Target, a putative cysteine synthase from Sinorhizobium fredii: MLHTTVTQLIGQTPVMSIDVPGRNATLVLKIEKNNPGGSMKDRMARSMVIAALQDGRLPPGGTIVESSSGNTGTGLALAALEFGLRFIAVVDHHAAPDKIRMMRALGAEIRYVEGDFREDEVAVVERQRLAAQLGAQLPGALFMNQSDNPANPEGYTGLVDELVAQLPDGIDAFVGCVGTGGSMTGISQRLKRNNPAVRTIAVEPAGSIVFGKPGHPYYQSGTGTPAGDEVGKVLDYGCIDEGVQVTDTQAFETARYIARRKGLLVGGSTGGAIYKALEFIGAGKLTGTVVTTVADGGEKYLGTIFDEEWMAKRRLLDPAIAAQLDGWLFGKARAA

Starting minibinder, 116 residues: SPEELFRQAYKYLLMGRFEEALKRLEEVVKENPDHPRALYNIALVHYWQGNTEKSIETFERAIEVDPSNVLYWAWLAFLLYRTGRPEEARKVLEEGLQRFPESERLKELLERLKKE

Here is the predicted structure of the unmutated complex.
């Protein structure tokens, strides 16, 4: 297909399989890092902007506002360029400089919240407050509000339609990360409409509060809900069969493992989802076709996850994880 | 039913599946050629597909059917400007501002055109 715009390159992402011999399972990776903005968030960003233009909340030539220095911000910058909008990204000084540079390269205006903030709920609250204020006060502006925007989860229904076409023999389980809840909700609801028997497992960082566990700091970015923040209102707990936690060590060592063993650079949240998918497969709790997403690429984490000094300083290295993954991938389950 | 067709079109729009959305919207217009919401969405889809002349014609039709919706005027002017017709965009904005003198949307678009 010859495309004429960048947002036409969103979606139609490939799948890659990892057979798990002896466990009667195949792990299928949906390669969402191949979207033009580098993540699955491109889908929801396009969806939220289209919804706002279609229903008149956003005028032609208007301004979109969002609290994000990560994948959502990049996706919204791309959508703003295509649909002729201005984009204001509200960030704090903890934002990675390269992520800010990427949004600027795509035409985003960057607005910093003022003050010294710990990496905790105070900074998140001030970012969201400023984003809402700008959306309300600037003429023709609208705060996208991804955590409470139904167009967020609806942006992922096309991902499921692609999976169904790519995997005609069926999908037995989906293991996905939960941040705002948009992708987990949108994917799980659509999968269950196609097959009510599909198992849906949500993965959050240890220290995230999505499933009621005590909050504490974690290094995984783009996933989870930290202490002091609210769980995204778009999350539908009813479409999730099980919520589980993954530690930073488990997630990051798995991302490093997949890079070395499969040549695929994945982000930290993907490492967490792969770890839990393989753990469930290894325990015999999941069989058949088990799908997860490569939500973003490891290229964004070369200075962290893939930096031995960064990992060692934070006590995140654990060589036992690779041995555990070898056991799940190459070991045999006892005959049923 | 027209409500079901709109709901289907909306879902396709959010997926970026514009041809499928357009088919549903065109069925609504087939039954009611003067349906302003359907015309509005058809015009947007044509613009997003790069069918600029069709989009302009459809926004002009939406204004003819419902001249009281300032958003249709704003879109027509914006589209004319973005497609290299700034004198026509200015005329649309000036006519719109005679009808809607308090419209912040039209005032902001006119200011944008003056800066260019």
């Amino acid at each position: 297909m010859l495309h004429t715009t960048v947002t036409q390159l969103i979606g139609q992402t490939p799948v890659m399989s990892i057979d798990v011999p002896g466990r009667n399972a195949t792990l299928v990776l949906k390669i969402e890092k191949n979207n033009p903005g580098g993540s699955m968030k491109d889908r929801m960003a396009r969806s939220m902007v289209i919804a706002a233009l279609q229903d008149g909340r956003l005028p032609p030539g208007g301004t979109i506002v969002e609290s994000s220095s990560g994948n959502t911000g990049t996706g919204l910058a791309l959508a703003a360029l295509e649909f002729g909008l201005r984009f204001i990204a509200v960030v704090d000084h903890h934002a990675a400089p390269d992520k800010i540079r990427m949004m600027r390269a795509l035409g985003a205006e960057i607005r910093y919240v003022e003050g010294d903030f710990r990496e905790d709920e105070v900074a998140v609250v001030e970012r969201q407050r400023l984003a809402a204020q700008l959306g309300a006060q600037l003429p023709g502006a609208l705060f996208m509000n991804q955590s409470d925007n139904p167009a967020n989860p609806e942006g992922y229904t096309g991902l499921v339609d692609e999976l169904v076409a790519q995997l005609p023999d069926g999908i037995d389980a989906f293991v996905g990360c939960v941040g705002t809840g948009g992708s987990m909700t949108g994917i799980s609801q659509r999968l269950k409409r196609n097959n009510p028997a599909v198992r849906t497992i949500a993965v959050e960082p240890a220290g995230s509060i999505v499933f009621g566990k005590p909050g504490h700091p974690y290094y995984q970015s783009g996933t989870g809900t930290p202490a002091g923040d609210e769980v995204g209102k778009v999350l539908d707990y009813g479409c999730i069969d099980e919520g589980v936690q993954v530690t930073d060590t488990q997630a990051f060592e798995t991302a490093r493992y997949i890079a070395r063993r499969k040549g695929l650079l994945v982000g930290g949240s993907t490492g967490g989802a792969i770890y839990k998918a393989l753990e469930f497969i290894g325990a015999g709790k999941l069989t058949g076709t088990v799908v997860t997403t490569v939500a973003d690429g490891g290229e964004k984490y070369l200075g962290t996850i893939f930096d031995e000094e960064w990992m060692a300083k934070r006590r995140l290295l654990d060589p036992a994880i690779a041995a555990q993954l070898d056991g799940w991938l190459f070991g045999k389950a006892r005959a049923a | 039913s027209p409500e079901e067709l709109f709901r289907q079109a909306y879902k396709y729009l959010l997926m970026g599946r514009f041809e499928e959305a357009l088919k549903r919207l065109e069925e609504v217009v087939k039954e009611n050629p003067d349906h302003p919401r359907a015309l509005y969405n058809i015009a947007l889809v044509h613009y997003w597909q790069g069918n600029t002349e069709k989009s302009i014609e459809t926004f002009e039709r939406a204004i003819e059917v419902d001249p009281s919706n300032v958003l249709y005027w704003a879109w027509l002017a914006f589209l004319l400007y973005r497609t290299g017709r700034p004198e026509e965009a200015r005329k649309v904005l000036e006519e719109g501002l005679q009808r809607f003198p308090e419209s912040e949307r039209l005032k902001e678009l006119l200011e944008r055109l003056k800066k260019e």

The site centered on a target helix bearing Ile50, Ala51, Leu53 and Gln54, with Phe83 alongside. Binder Tyr10, Leu14, Phe18 and Trp48 covered its nonpolar surface, and Asn41 hydrogen-bonded to target Gln54. On one flank, binder Ala74, Trp75 and Phe78 gathered around the target's Pro60 loop. On the other, binder Lys11 and Arg17 formed salt bridges with target Glu154 and Asp161. All structures and effects on binding here are a model's predictions, presumably reasonable but not measured.

The first variant changed binder leucine 13 to phenylalanine and tyrosine 47 to phenylalanine, and predicted binding was weaker. Leu13 had grazed target Ile50 and Gln54, whereas Phe13 lay against Gln54. Phe47 only brushed target Phe83, and binder Lys11 lost its salt bridge to Glu154. The added packing may not have repaid that loss, though neither substitution could be blamed alone.

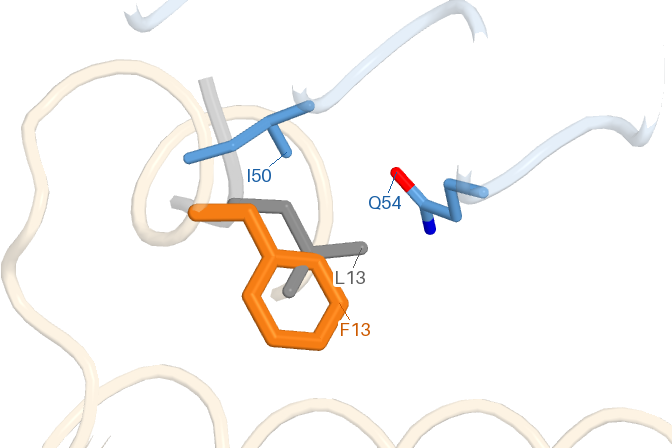
Leucine 13 to phenylalanine, with the old side chain in gray, the new one in orange, and target Ile50 and Gln54 in blue. Only one of the repeated predictions is pictured each time, with dashes for its possible hydrogen bonds; only those that persist from model to model count as bonds in the text.

Arginine 17 to lysine with tyrosine 47 to phenylalanine was slightly favored by the calculation. Lys17 kept the salt bridge to target Asp161, and Phe47 settled against target Phe83, where tyrosine had made no lasting contact. A ring without the hydroxyl plausibly suited this nonpolar neighbor, although the two substitutions were not separated. This variant became the parent, the design on which further substitutions were made.

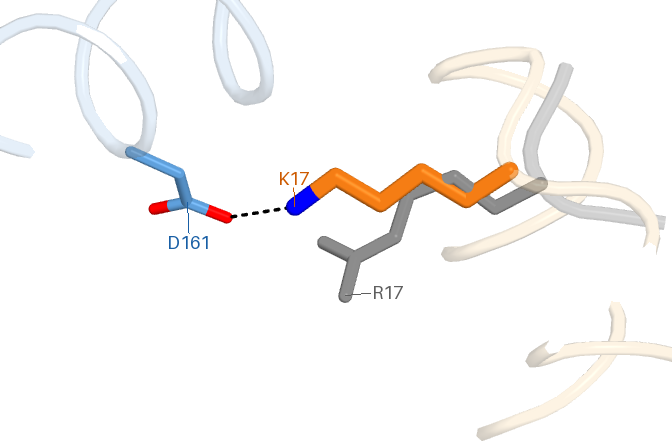
Arginine 17 to lysine, beside target Asp161.

Changing lysine 17 to arginine and phenylalanine 47 to methionine left predicted binding about the same, and the parent was kept. Either basic residue paired with target Asp161. Met47 gave up the contact with target Phe83, but binder Leu14 and Tyr40 regained packing against target Ile50 and Gln54, which may have compensated.

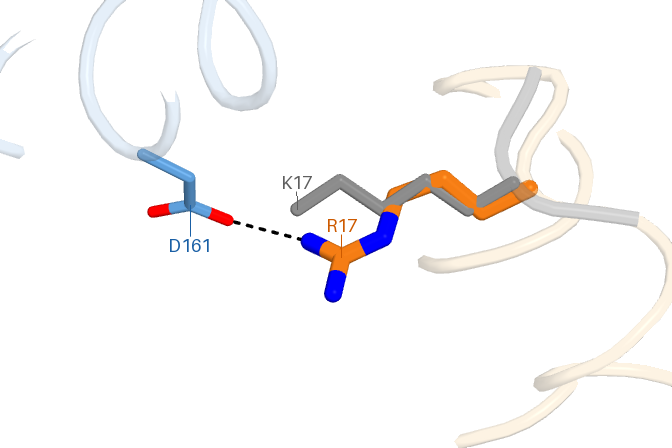
Lysine 17 to arginine, with target Asp161.

Lysine 17 to arginine together with arginine 82 to tyrosine was expected to hurt slightly. The bridge to target Asp161 persisted. In the parent, binder Arg82 hydrogen-bonded to the backbone of target Glu82, while Tyr82 merely skimmed target Gly84. Trading a hydrogen bond for a glancing contact was a likely cost.

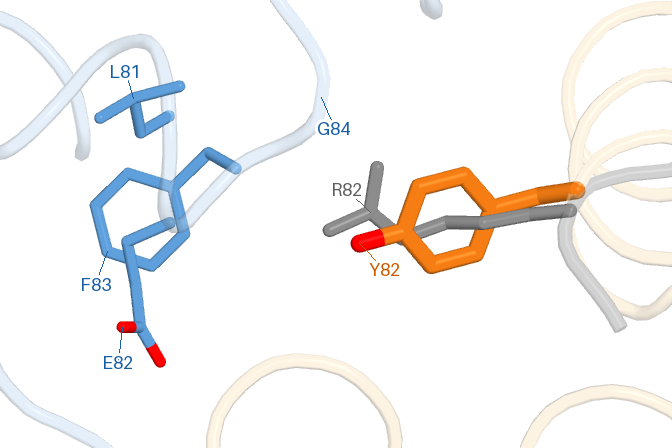
Binder arginine 82 to tyrosine, near target Leu81, Glu82, Phe83 and Gly84.

Pairing lysine 17 to arginine with arginine 112 to leucine made predicted binding slightly weaker. Leucine's side chain could not replace the hydrogen bond from Arg112 to the backbone of target Gly61, and binder Arg82 also lost its backbone bond. Arg17 still reached target Asp161 but sat near the like charge of target Arg190. The lost bonds, the repulsion or both could have contributed.

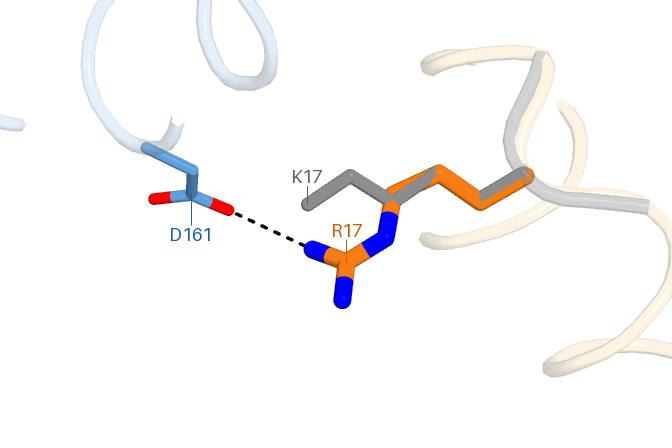
Lysine 17 to arginine, shown against target Asp161.

The next variant combined lysine 11 to arginine, methionine 15 to arginine, asparagine 41 to histidine, tryptophan 48 to phenylalanine and glutamine 49 to glutamate. The calculation favored it, and it became the parent. Arg11, like the lysine, made only slight contact with target Glu154. Arg15 added a salt bridge to target Asp161, though close to Arg190, and His41 both hydrogen-bonded to and rested against target Gln54. Phe48 kept target Ile50 and Phe83 as neighbors and exchanged Gln54 for Leu53, a more uniformly nonpolar setting. Glu49 retained a backbone hydrogen bond to target Thr4 but not to Gln8. No single substitution could take the credit.

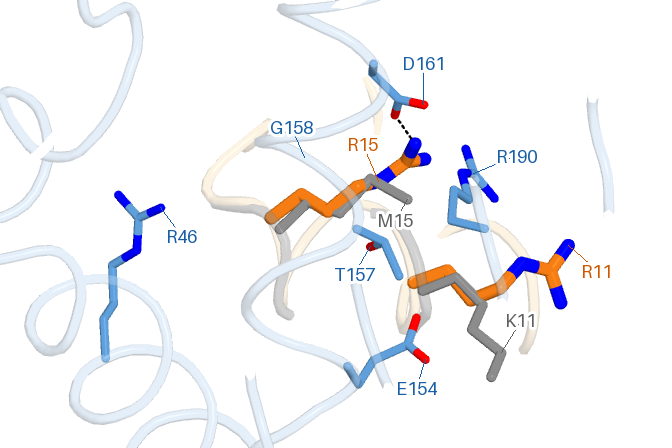
Methionine 15 to arginine and lysine 11 to arginine, with target Arg46, Glu154, Thr157, Gly158, Asp161 and Arg190.

Reverting arginine 15 to methionine and glutamate 49 to glutamine made no appreciable difference to the prediction. Met15 preserved the backbone hydrogen bond to target Arg46 and the packing against Thr157 and Gly158. It shed both the attraction to target Asp161 and the repulsion from Arg190, which perhaps roughly cancelled. The backbone bond at binder position 49 moved from target Thr4 to Gln8. The parent stayed.

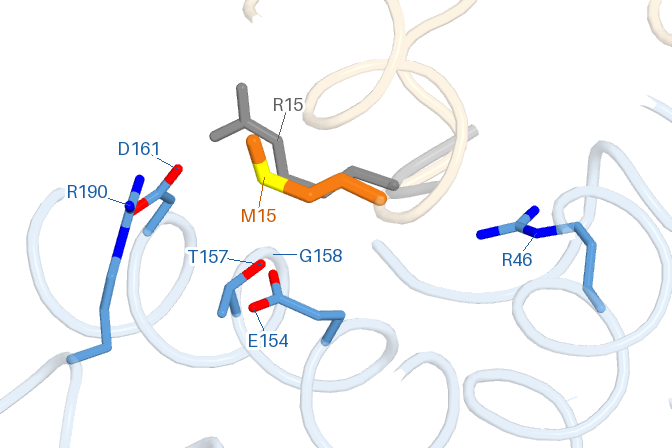
Arginine 15 to methionine, among target Arg46, Thr157, Gly158, Asp161 and Arg190.

On its own, lysine 115 to glutamate was neutral in the calculation and was not kept. Neither side chain made sustained contact with the target, which probably explained the tolerance of a reversed charge. Binder Arg11 gained a salt bridge to target Glu154 without evident net benefit.

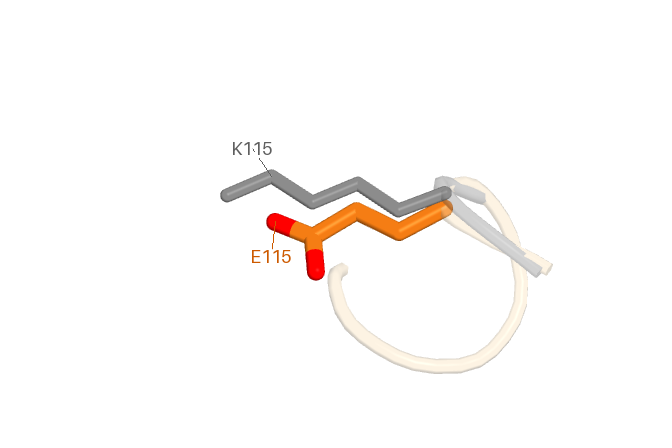
Lysine 115 to glutamate, with no target residue near enough to be drawn.

With phenylalanine 47 to isoleucine, predicted binding was weaker. The phenyl ring had rested on target Phe83, which the shorter, branched isoleucine scarcely reached. Contacts shifted elsewhere too: among other changes, binder Leu14 left target Ile50, and binder Arg15 lost its backbone bond to Arg46. Since methionine had been tolerated in an earlier pair, reach or shape may have mattered more than aromaticity itself.

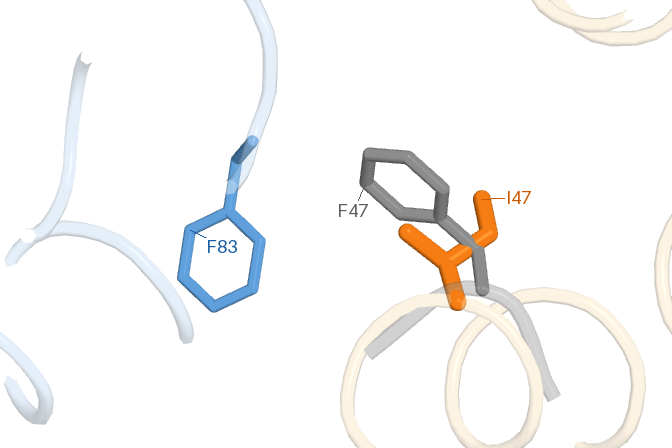
Phenylalanine 47 to isoleucine, next to target Phe83.

Arginine 15 to methionine with histidine 41 to asparagine was expected to help, and this variant became the parent. Met15 kept its contacts with target Arg46 and Gly158 and removed a charge from beside Asp161 and Arg190. Asn41 held the hydrogen bond to target Gln54, while neighboring binder Tyr40 gained bonds to the backbone of Leu53 and Gln54. The earlier variant restoring Met15 had been neutral, so the smaller Asn41 may have helped by letting Tyr40 settle, although it was not tested alone.

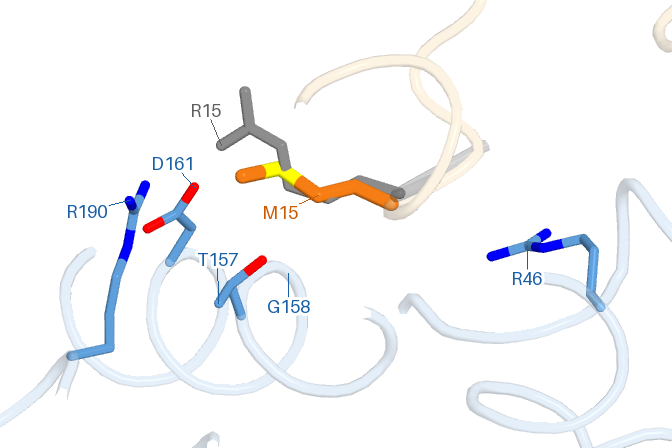
Arginine 15 to methionine, with target Arg46, Thr157, Gly158, Asp161 and Arg190.

Phenylalanine 78 to tryptophan left predicted binding essentially unchanged and was not adopted. The larger ring covered the same target residues, Pro60, Gly61 and Gly84, apparently finding nothing more to grip. Elsewhere, binder Lys17 lost its bridge to target Asp161.

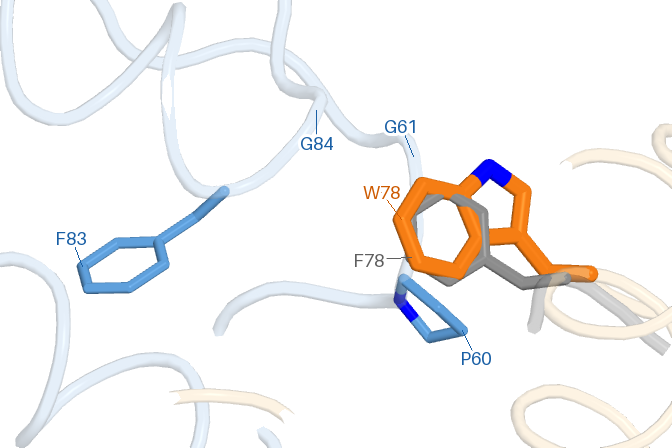
Phenylalanine 78 to tryptophan, over target Pro60, Gly61, Phe83 and Gly84.

Histidine 46 to tyrosine plus phenylalanine 78 to tryptophan was neither favored nor disfavored, so the parent remained. Binder position 46 did not engage the target with either side chain, and Trp78 again reproduced the contacts of phenylalanine.

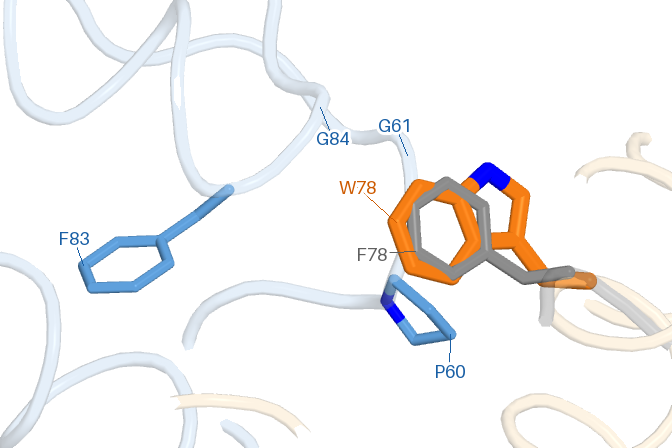
Phenylalanine 78 to tryptophan, with target Pro60, Gly61, Phe83 and Gly84.

Methionine 15 to arginine with alanine 74 to leucine was expected neither to help nor to hurt, and was set aside. Leu74 met target Pro60 as alanine had. Binder Arg15 gained a bridge to target Asp161 as Lys17 lost its own, suggesting a simple exchange of partners. Binder Arg112 lost its bond to target Gly61, perhaps offset by new hydrogen bonds from binder Glu49 and Arg105.

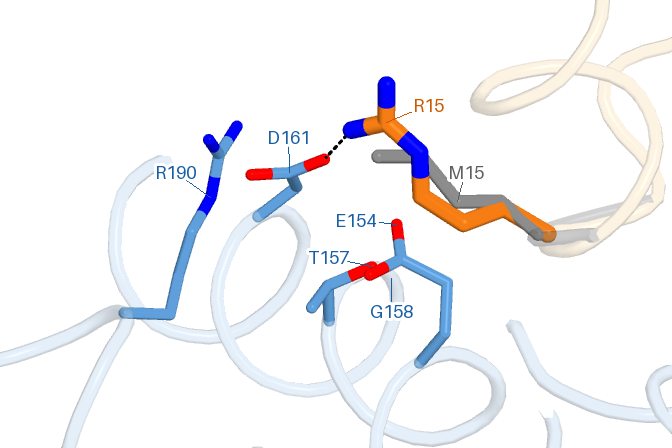
Methionine 15 to arginine, near target Glu154, Thr157, Gly158, Asp161 and Arg190.

Combining methionine 15 to arginine with phenylalanine 78 to tryptophan gave about the same predicted binding, and neither was carried forward. Binder Arg15 again replaced Lys17 as the partner of target Asp161, close to Arg190, and Trp78 reached no new target residue.

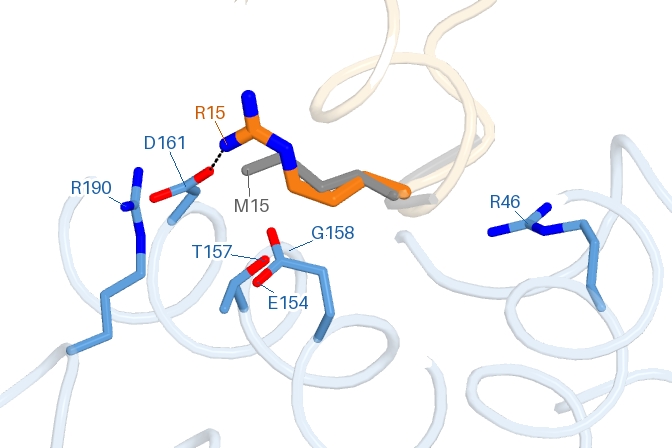
Methionine 15 to arginine, with target Arg46, Glu154, Thr157, Gly158, Asp161 and Arg190.

The best design overall was the parent with Met15 and Asn41 restored: SPEELFRQAYRYLLMGKFEEALKRLEEVVKENPDHPRALYNIALVHFFEGNTEKSIETFERAIEVDPSNVLYWAWLAFLLYRTGRPEEARKVLEEGLQRFPESERLKELLERLKKE

It carried lysine 11 to arginine, arginine 17 to lysine, tyrosine 47 to phenylalanine, tryptophan 48 to phenylalanine and glutamine 49 to glutamate. Its predicted binding was far stronger than that of the starting design, and its interface was modelled with confidence.

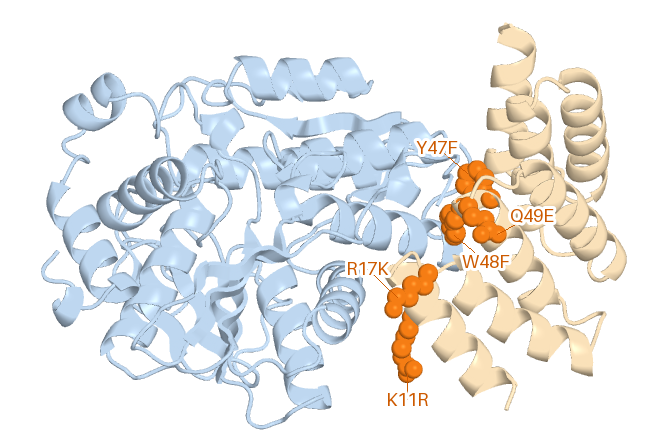
The final complex, with the target in pale blue, the binder in pale orange and the side chains that differ from the start as orange spheres.

The predictions favored a binder with a nonpolar center: Leu14, Phe18, Phe47 and Phe48 over the patch formed by target Ile50, Ala51, Leu53 and Phe83, and Ala74, Trp75 and Phe78 around target Pro60. Polar contacts framed it, with binder Tyr40 and Asn41 bonding at target Gln54, and the long donors Arg82, Arg105 and Arg112 reaching the target backbone at Glu82, Gly56 and Gly61. One basic side chain at binder position 17 appeared sufficient for target Asp161, with uncharged Met15 beside it. Extra bulk at binder positions 74 and 78 brought no predicted gain. The calculation argued against isoleucine at 47 and, less certainly because they came paired with other substitutions, against phenylalanine at 13 and giving up the arginines at 82 and 112.